# Designing a minibinder for Regulator of G-protein signaling 3

The target comes from Regulator of G-protein signaling 3, a jawed-vertebrate protein that helps switch off G-protein signals. Its site spans helices and loops and mixes hydrophobic side chains with charges of both signs.

Target sequence: MAKDMKNRLAFLRRRNESPGSTPASKLDKTMKSVKPTPEEAMKWGESLDKLLVHKYGLAAFRAFLRTEFSEENLDFWLACEDYKKIKSQSKMTSKAKKIFAEFIAIQSCKEVNLDSYTREHTKENLQNINRSCFELAQRRIYGLMEKDSYPRFLRSELYMDLVNQKKPSTTSTSSSS

Starting minibinder, 71 residues: MSEIGRRLLEEMRRRAREYGVDAEEFLEYLRKNGAGFLVEVFERNLSEDEAAFALRKLERIMKEYAERRAQ

Structure prediction before any mutation:
């Protein structure tokens, strides 16, 4: 109990310690030693898939989602990716129940935005747990991020700074033009 | 404001009173922390499922806000 309260307060404090601060300052604290090239960052704008598979891109998107109180969407999506890799049926069963309780159950601490049909469909899948239990829910949450958070991320100062850290006409690649 | 948006706002204010939170201060907190789009939810045409989720999410954030202020 005290540990959960401390974790909740630390989470809230981190979000509040940056009122008016940009996601870039939080990303610097997390990923200080690694930066993408502007070309790598531009690829993230081609699709959400490309953003999520890049280590720095994922960290940047997570930092952005924290400022919007929506990090649970990414956490859920990643948990579903890890779930699909589980080979042991007993570990799969245990993980499926944990994912449902943490992200899908109404009033759960990291509840993601699912409609009643998707929530009930996923609940029914827990009666016969397999690798596809969260496929519909994961696709739904991916779509929410792709429609809402991802476009806002691409317009954020964090993303624009990464894309524009080196203007194309000044690259050292001798594409001089 | 939509009818669902008005009902959502009324319910949010009721929950704020239950937690001892000033609703307008809470909404300003959301705007200052980059979550202004959550405040805009009251102006959108939401389905009942979307409104119910929005209320639960706002309530979760509000509880954490109230706990922080209590320290």
């Amino acid at each position: 109990m005290a540990k959960d309260m401390k974790n909740r307060l630390a989470f809230l404090r981190r979000r509040n310690e940056s009122p008016g601060s940009t996601p870039a300052s939080k990303l610097d604290k997390t990923m200080k030693s690694v930066k993408p090239t502007p070309e790598e960052a531009m690829k993230w704008g081609e699709s959400l898939d490309k953003l999520l598979v890049h280590k720095y891109g994922l960290a940047a998107f997570r930092a952005f989602l924290r400022t919007e109180f929506s990090e649970e969407n990414l956490d859920f999506w990643l948990a579903c990716e890890d779930y699909k890799k589980i080979k042991s049926q007993s570990k799969m069963t245990s993980k499926a129940k944990k994912i449902f309780a943490e992200f899908i159950a109404i009033q759960s601490c990291k509840e993601v935005n699912l409609d009643s049909y998707t929530r009930e469909h996923t609940k029914e899948n827990l009666q016969n747990i397999n690798r596809s239990c969260f496929e519909l829910a994961q696709r739904r949450i991916y779509g929410l991020m792709e429609k809402d958070s991802y476009p806002r991320f691409l317009r954020s100062e964090l993303y624009m700074d990464l894309v524009n850290q080196k203007k194309p006409s000044t690259t050292s690649t001798s594409s001089s033009s | 404001m939509s009818e669902i948006g008005r009902r959502l706002l009324e319910e949010m204010r009721r929950r704020a009173r239950e937690y001892g939170v000033d609703a307008e201060e809470f909404l300003e907190y959301l705007r200052k922390n980059g979550a202004g789009f959550l405040v805009e939810v009251f102006e959108r045409n939401l389905s009942e499922d979307e409104a119910a989720f929005a209320l639960r999410k706002l309530e979760r954030i509000m509880k954490e806000y109230a706990e922080r202020r209590a320290q």

At the start, binder residues Y29, L30, N33, A35, L38, K57 and I61 gather around target F69. Along the binder's fourth helix, D49 meets target D115 and S116, F53 lies against the target's E111–N113 loop, and R56 and K57 form salt bridges with target E111 and E72, respectively.

All structures and binding outcomes here are computed, not measured. Each candidate adds substitutions to the working design, meaning the best binder so far.

## R60E and E67Q

Can I order R60E with E67Q without worrying about losing binding?

Result: No, binding is predicted to drop sharply. The binder loses the R60 salt bridge to target E72 and the E67 contact with target M5, and its pose shifts. An acid near E72 may be repelled, though neither substitution is tested alone.

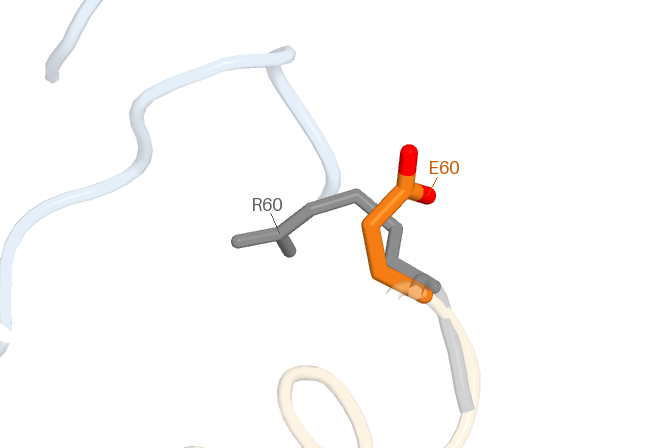
R60E, with the old binder laid onto the new pose, the old side chain gray and the new one orange; target residues, blue elsewhere, are too distant to draw. These views use one predicted model apiece and draw its polar contacts as dashes; the discussion ignores those that don't recur across predictions.

## R56W and E67L

How should the R56W, E67L candidate rank against the working design?

Result: Far below it in predicted binding. Binder R56 touches target I106 and Q107 and pairs with E111, while binder E67 touches target M5. The candidate cannot be placed reliably, so its contacts are unknown, but tryptophan cannot supply arginine's charge.

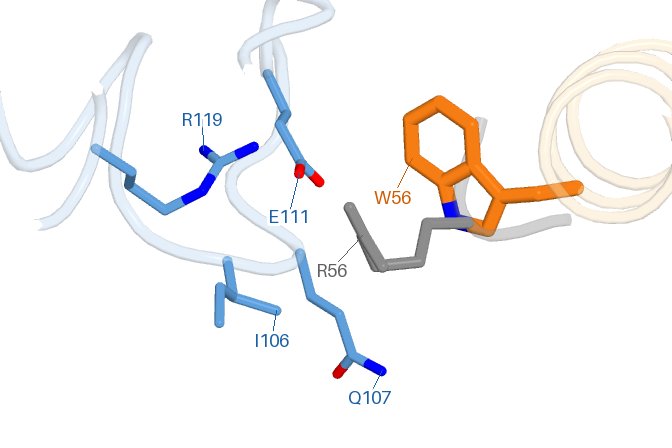
R56W with target I106, Q107, E111 and R119.

## F37A and L58F

What happens to binding if we go with F37A and L58F?

Result: It is predicted to improve, and both substitutions enter the working design. In helix 3, binder A37 still touches target R152 but leaves E68; binder position 58 has no stable target contact either way. The pose shifts, and binder R44 gains a salt bridge to target D148 while nearing the like-charged R152. Binder Y29 and R60 release target F69 and E72, respectively. A smaller residue at 37 may permit this reseating, although F58 could also contribute.

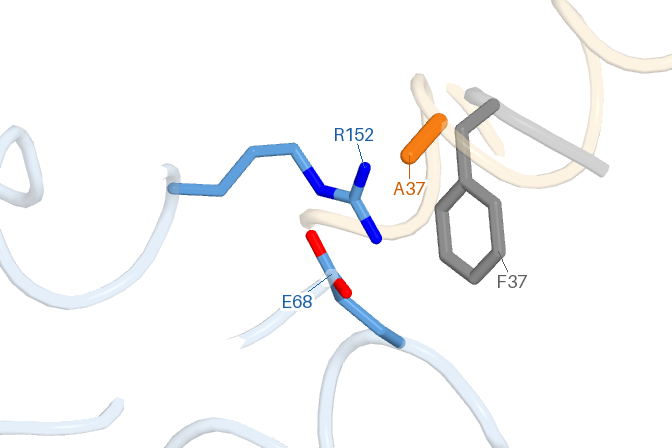
F37A with target E68 and R152.

## R44E and E64M

Can I order R44E with E64M and expect to keep binding?

Result: No, a large loss is predicted. Binder M64 reaches target F69, where E64 only grazed target F11, but the binder loses its R44 bridge to target D148 and its A37 contact with target R152. Reversing the charge facing D148 plausibly outweighs the added hydrophobic contact.

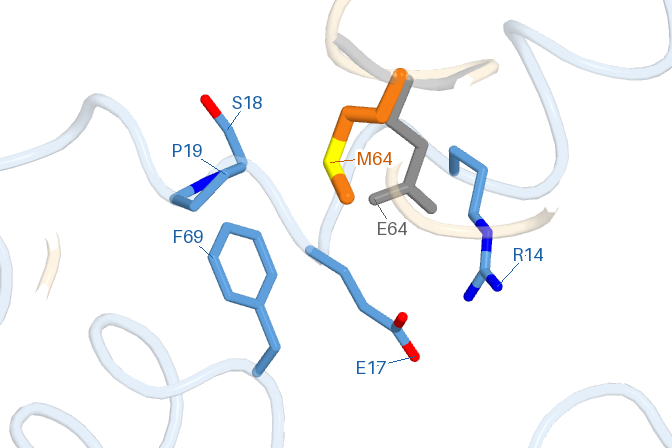
E64M, with the old binder laid onto the new pose, beside target R14, E17, S18, P19 and F69.

## E25D, A37P and A52G

Where should the E25D, A37P, A52G candidate rank?

Result: Below the working design in predicted binding. Binder P37 touches target R152 as alanine did, and binder positions 25 and 52 have no lasting target contact before or after. The pose shifts, but the contacts do not explain the loss. Proline and glycine may destabilize their helices.

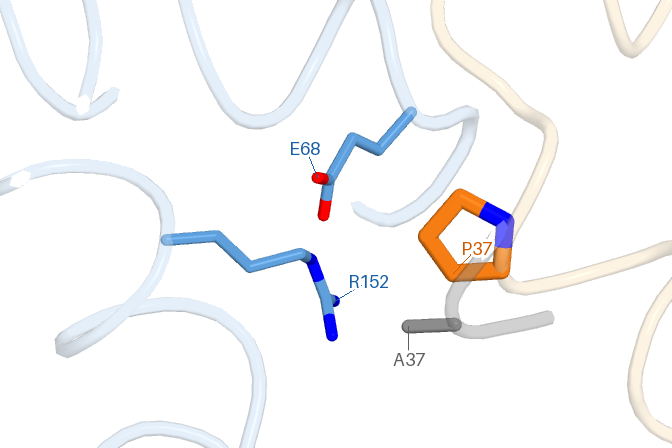
A37P with target E68 and R152.

## F53Q and R68Y

What happens to binding with F53Q and R68Y?

Result: It is predicted to weaken. Binder Q53 keeps target N113 and hydrogen-bonds to the L114 backbone, but loses E111 and V112. Binder Y68 keeps target F11, leaves R14, and gains R8 and L9. These additions may not repay the loss of the ring at 53.

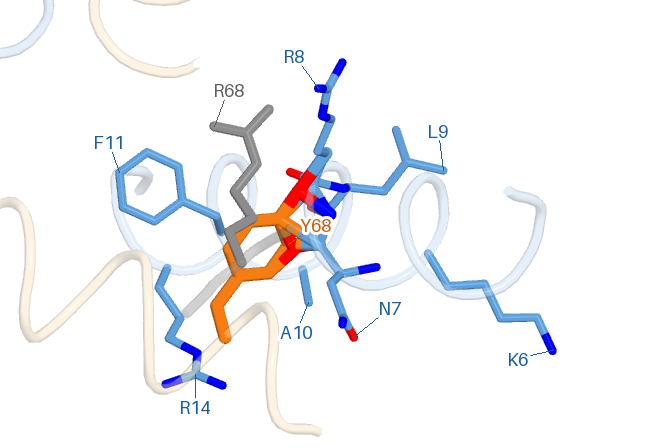
R68Y with target R8, L9, F11, R14 and their neighbors.

## A37D and F53N

Can I order A37D with F53N without risking binding?

Result: No, predicted binding falls steeply, and no dependable pose emerges. Binder A37 had touched target R152, and binder F53 the target's E111–N113 loop. Aspartate might seem a partner for R152, but any benefit may be swamped by losing the aromatic surface at 53.

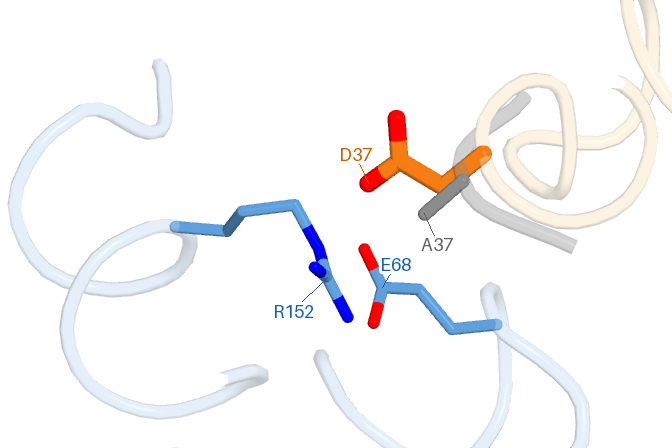
A37D, laid onto the earlier design's pose, with target E68 and R152.

## E50R and F53Y

How should the E50R, F53Y candidate rank?

Result: About level in predicted binding, so the working design stays. Binder Y53 keeps phenylalanine's loop contacts and adds hydrogen bonds to target E72 and the E111 backbone. Binder position 50, previously unengaged, now meets target N113 and L114 and forms a salt bridge with D115. The cost of stripping water from these polar groups may cancel the gain.

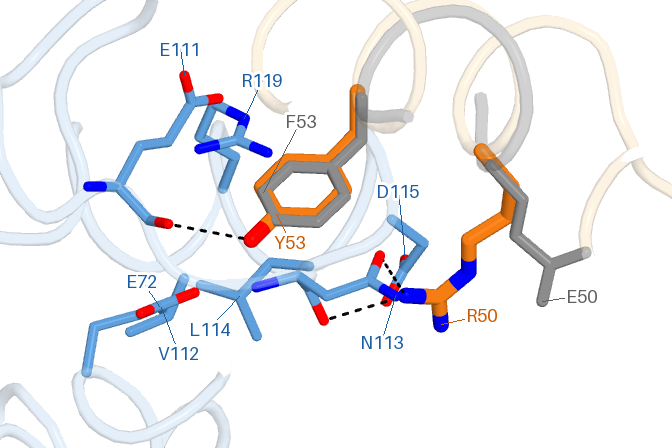
F53Y and E50R with target E72, E111–D115 and R119.

## G34K, F53H and R68Q

What happens if we go with G34K, F53H and R68Q?

Result: Predicted binding gets much weaker. Binder K34 only grazes target T67 and E68, as glycine did; binder H53 retains the loop contacts; binder Q68 keeps target F11 but loses R14. These small differences hardly explain the drop. Histidine's polarity or the loss of a flexible loop glycine may matter.

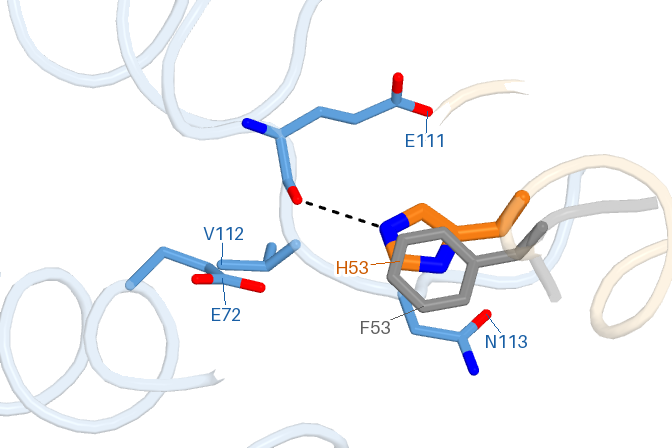
F53H with target E72, E111, V112 and N113.

## E10R, N33Q and R69L

Can I order E10R, N33Q and R69L without worrying about binding?

Result: Yes, binding is predicted to improve, and all three join the working design. In a shifted pose, binder Q33 in helix 2 rests against target F69, whereas N33 only brushed target T67. Binder position 69, previously unengaged, now sets leucine against target L12, while binder position 10 stays off the interface. Added nonpolar contact may help, but no substitution is isolated.

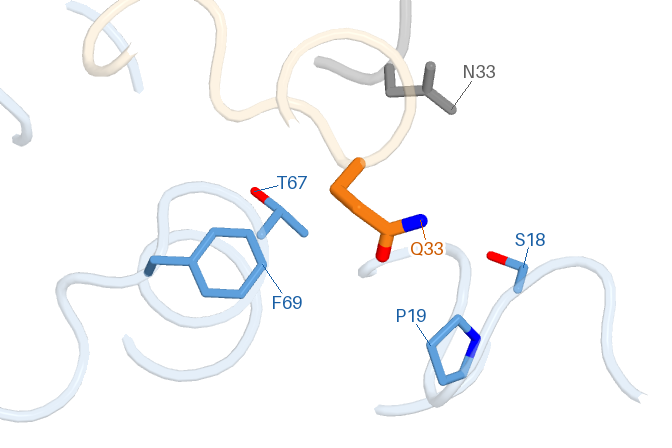
N33Q with target S18, P19, T67 and F69.

## E25D and A37L

How should the E25D, A37L candidate rank against the working design?

Result: Far below it in predicted binding. Binder positions 25 and 37 lose target L9 and R152, respectively. As the pose shifts, binder A35 leaves target E68 and binder L69 leaves target L12. Leucine may be too bulky at 37 for this arrangement.

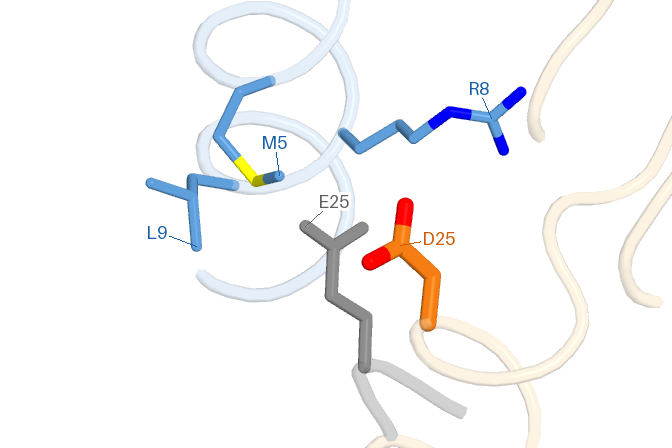
E25D with target M5, R8 and L9.

## Y19H, E25D and A37P

What happens to binding with Y19H, E25D and A37P?

Result: It is predicted to stay roughly unchanged, and the working design stands. Binder position 19 remains off the interface, and binder P37 keeps target R152. Contacts with target L9 and L12 disappear again, so they seem dispensable. This points to A37L and A52G as the likelier liabilities in the earlier E25D candidates, although the backgrounds differ.

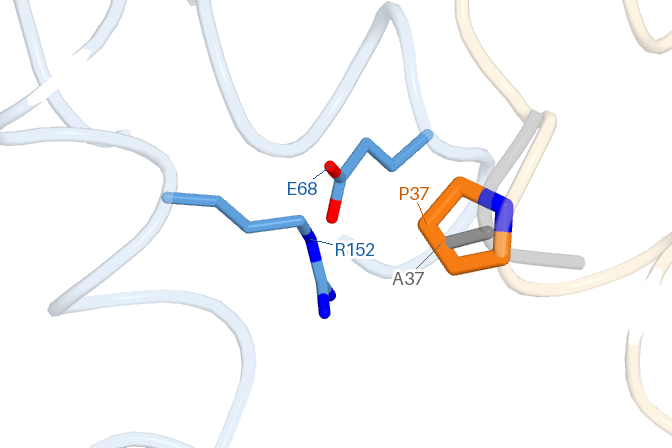
A37P beside target E68 and R152.

## L30M, R56Q and I61W

Can I order L30M, R56Q and I61W and expect to keep binding?

Result: No, a large drop is predicted, with no trustworthy placement. Binder L30 and I61 had flanked target F69, and binder R56 had paired with target E111. Tryptophan may crowd F69, and neutral glutamine cannot preserve the salt bridge.

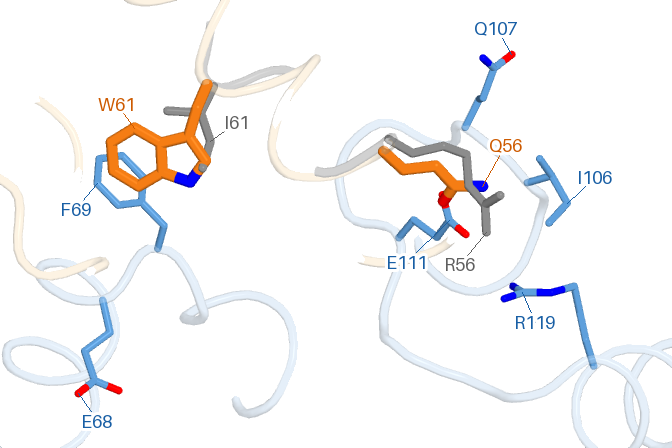
R56Q and I61W, laid onto the earlier design's pose, with target E68, F69, I106, Q107, E111 and R119.

## A37G, R44M and F53I

Where should the A37G, R44M, F53I candidate rank?

Result: Far below the working design in predicted binding, with an uncertain pose. The replaced binder residues had engaged target R152, D148 and the E111–N113 loop, respectively. A looser helix, a missing charge or a missing ring could each contribute.

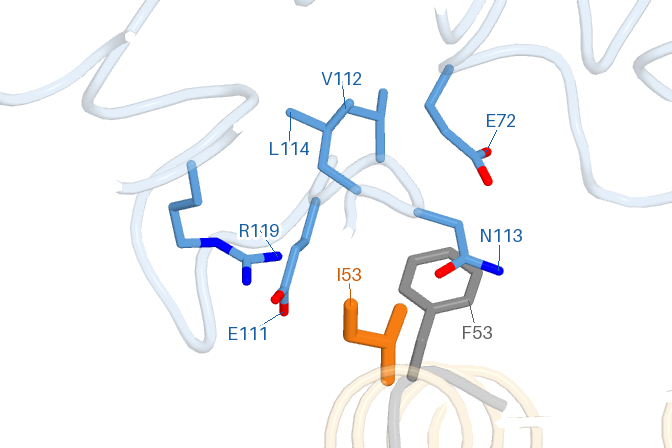
F53I with target E72, E111–L114 and R119.

## L30K, A37F and K57F

What happens if we go with L30K, A37F and K57F?

Result: Predicted binding gets far weaker, and the new contacts cannot be assigned. Binder K57 had touched target F69, hydrogen-bonded to its backbone and paired with E72; phenylalanine offers neither polar interaction. L30K puts charge where leucine met target F69, and A37F restores bulk where alanine met target R152, so all three are suspects.

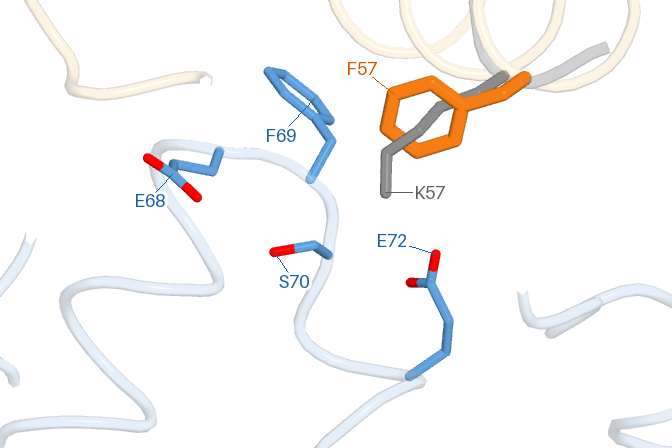
K57F with target E68, F69, S70 and E72.

## A35E, K57Y and Y65H

Can I order A35E, K57Y and Y65H without risking binding?

Result: No, binding is expected to fall sharply, and the binder adopts a different pose. Binder position 35 trades target T67–F69 for a salt bridge with K6, and binder position 57 trades target F69 and E72 for M1 and M5. Binder position 65 loses its faint contact with target L9 and L12. The new contacts seem a poor replacement for the grip around F69.

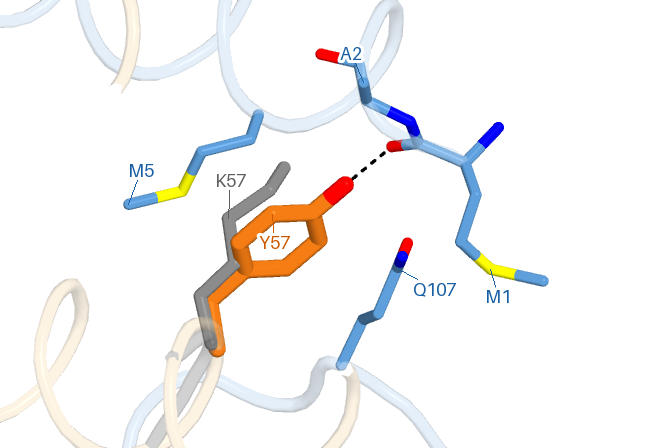
K57Y, with the old binder laid onto the new pose, beside target M1, A2, M5 and Q107.

## K32E, R44I and F53N

How should the K32E, R44I, F53N candidate rank?

Result: Far below the working design in predicted binding. Binder E32 forms a salt bridge with target R13, which lysine only skimmed, and binder N53 hydrogen-bonds to target N113, R119 and the L114 backbone. However, the bridge to target D148 and the ring's contacts with target E111 and V112 vanish, and these losses probably dominate.

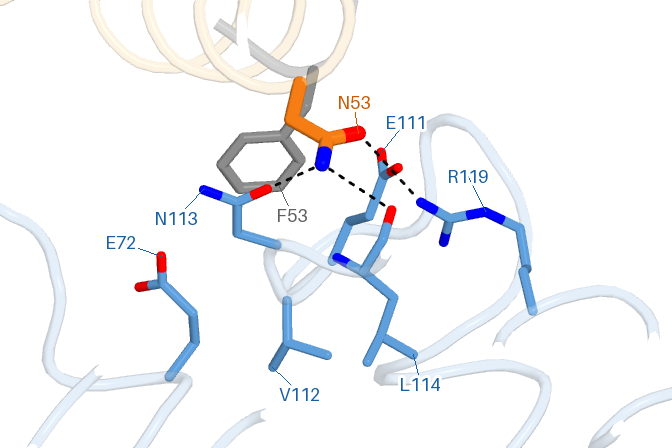
F53N with target E72, E111–L114 and R119.

## What this target wants from a binder

The best design carries E10R, N33Q, F37A, L58F and R69L. Its predicted binding is far better than the start's, and its interface is modelled with confidence.

Final sequence: MSEIGRRLLREMRRRAREYGVDAEEFLEYLRKQGAGALVEVFERNLSEDEAAFALRKFERIMKEYAERLAQ

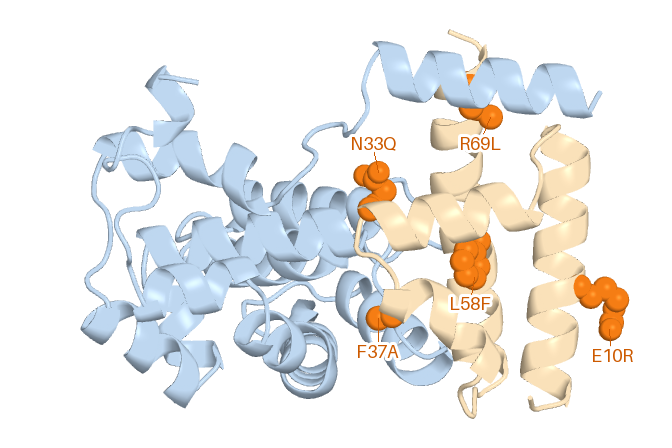
The final complex, with the target pale blue, the binder pale orange and side chains that differ from the start as orange spheres.

The predictions favor surrounding target F69 with binder L30, Q33, A35, K57 and I61, and laying phenylalanine or tyrosine at binder position 53 against the target's E111–N113 loop. They also favor positive side chains facing target acids: binder R44 at D148, K57 at E72, and R56 and R60 at E111. Binder position 37 appears to suit a compact residue beside target R152. Binder D49 hydrogen-bonds to target S116, but its importance is untested.

Because every candidate combines substitutions, these preferences are inferences. The predictions argue against removing those positive charges, adding bulk at 37, putting large rings or new charges around target F69, and trading the aromatic contact at 53 for extra hydrogen bonds.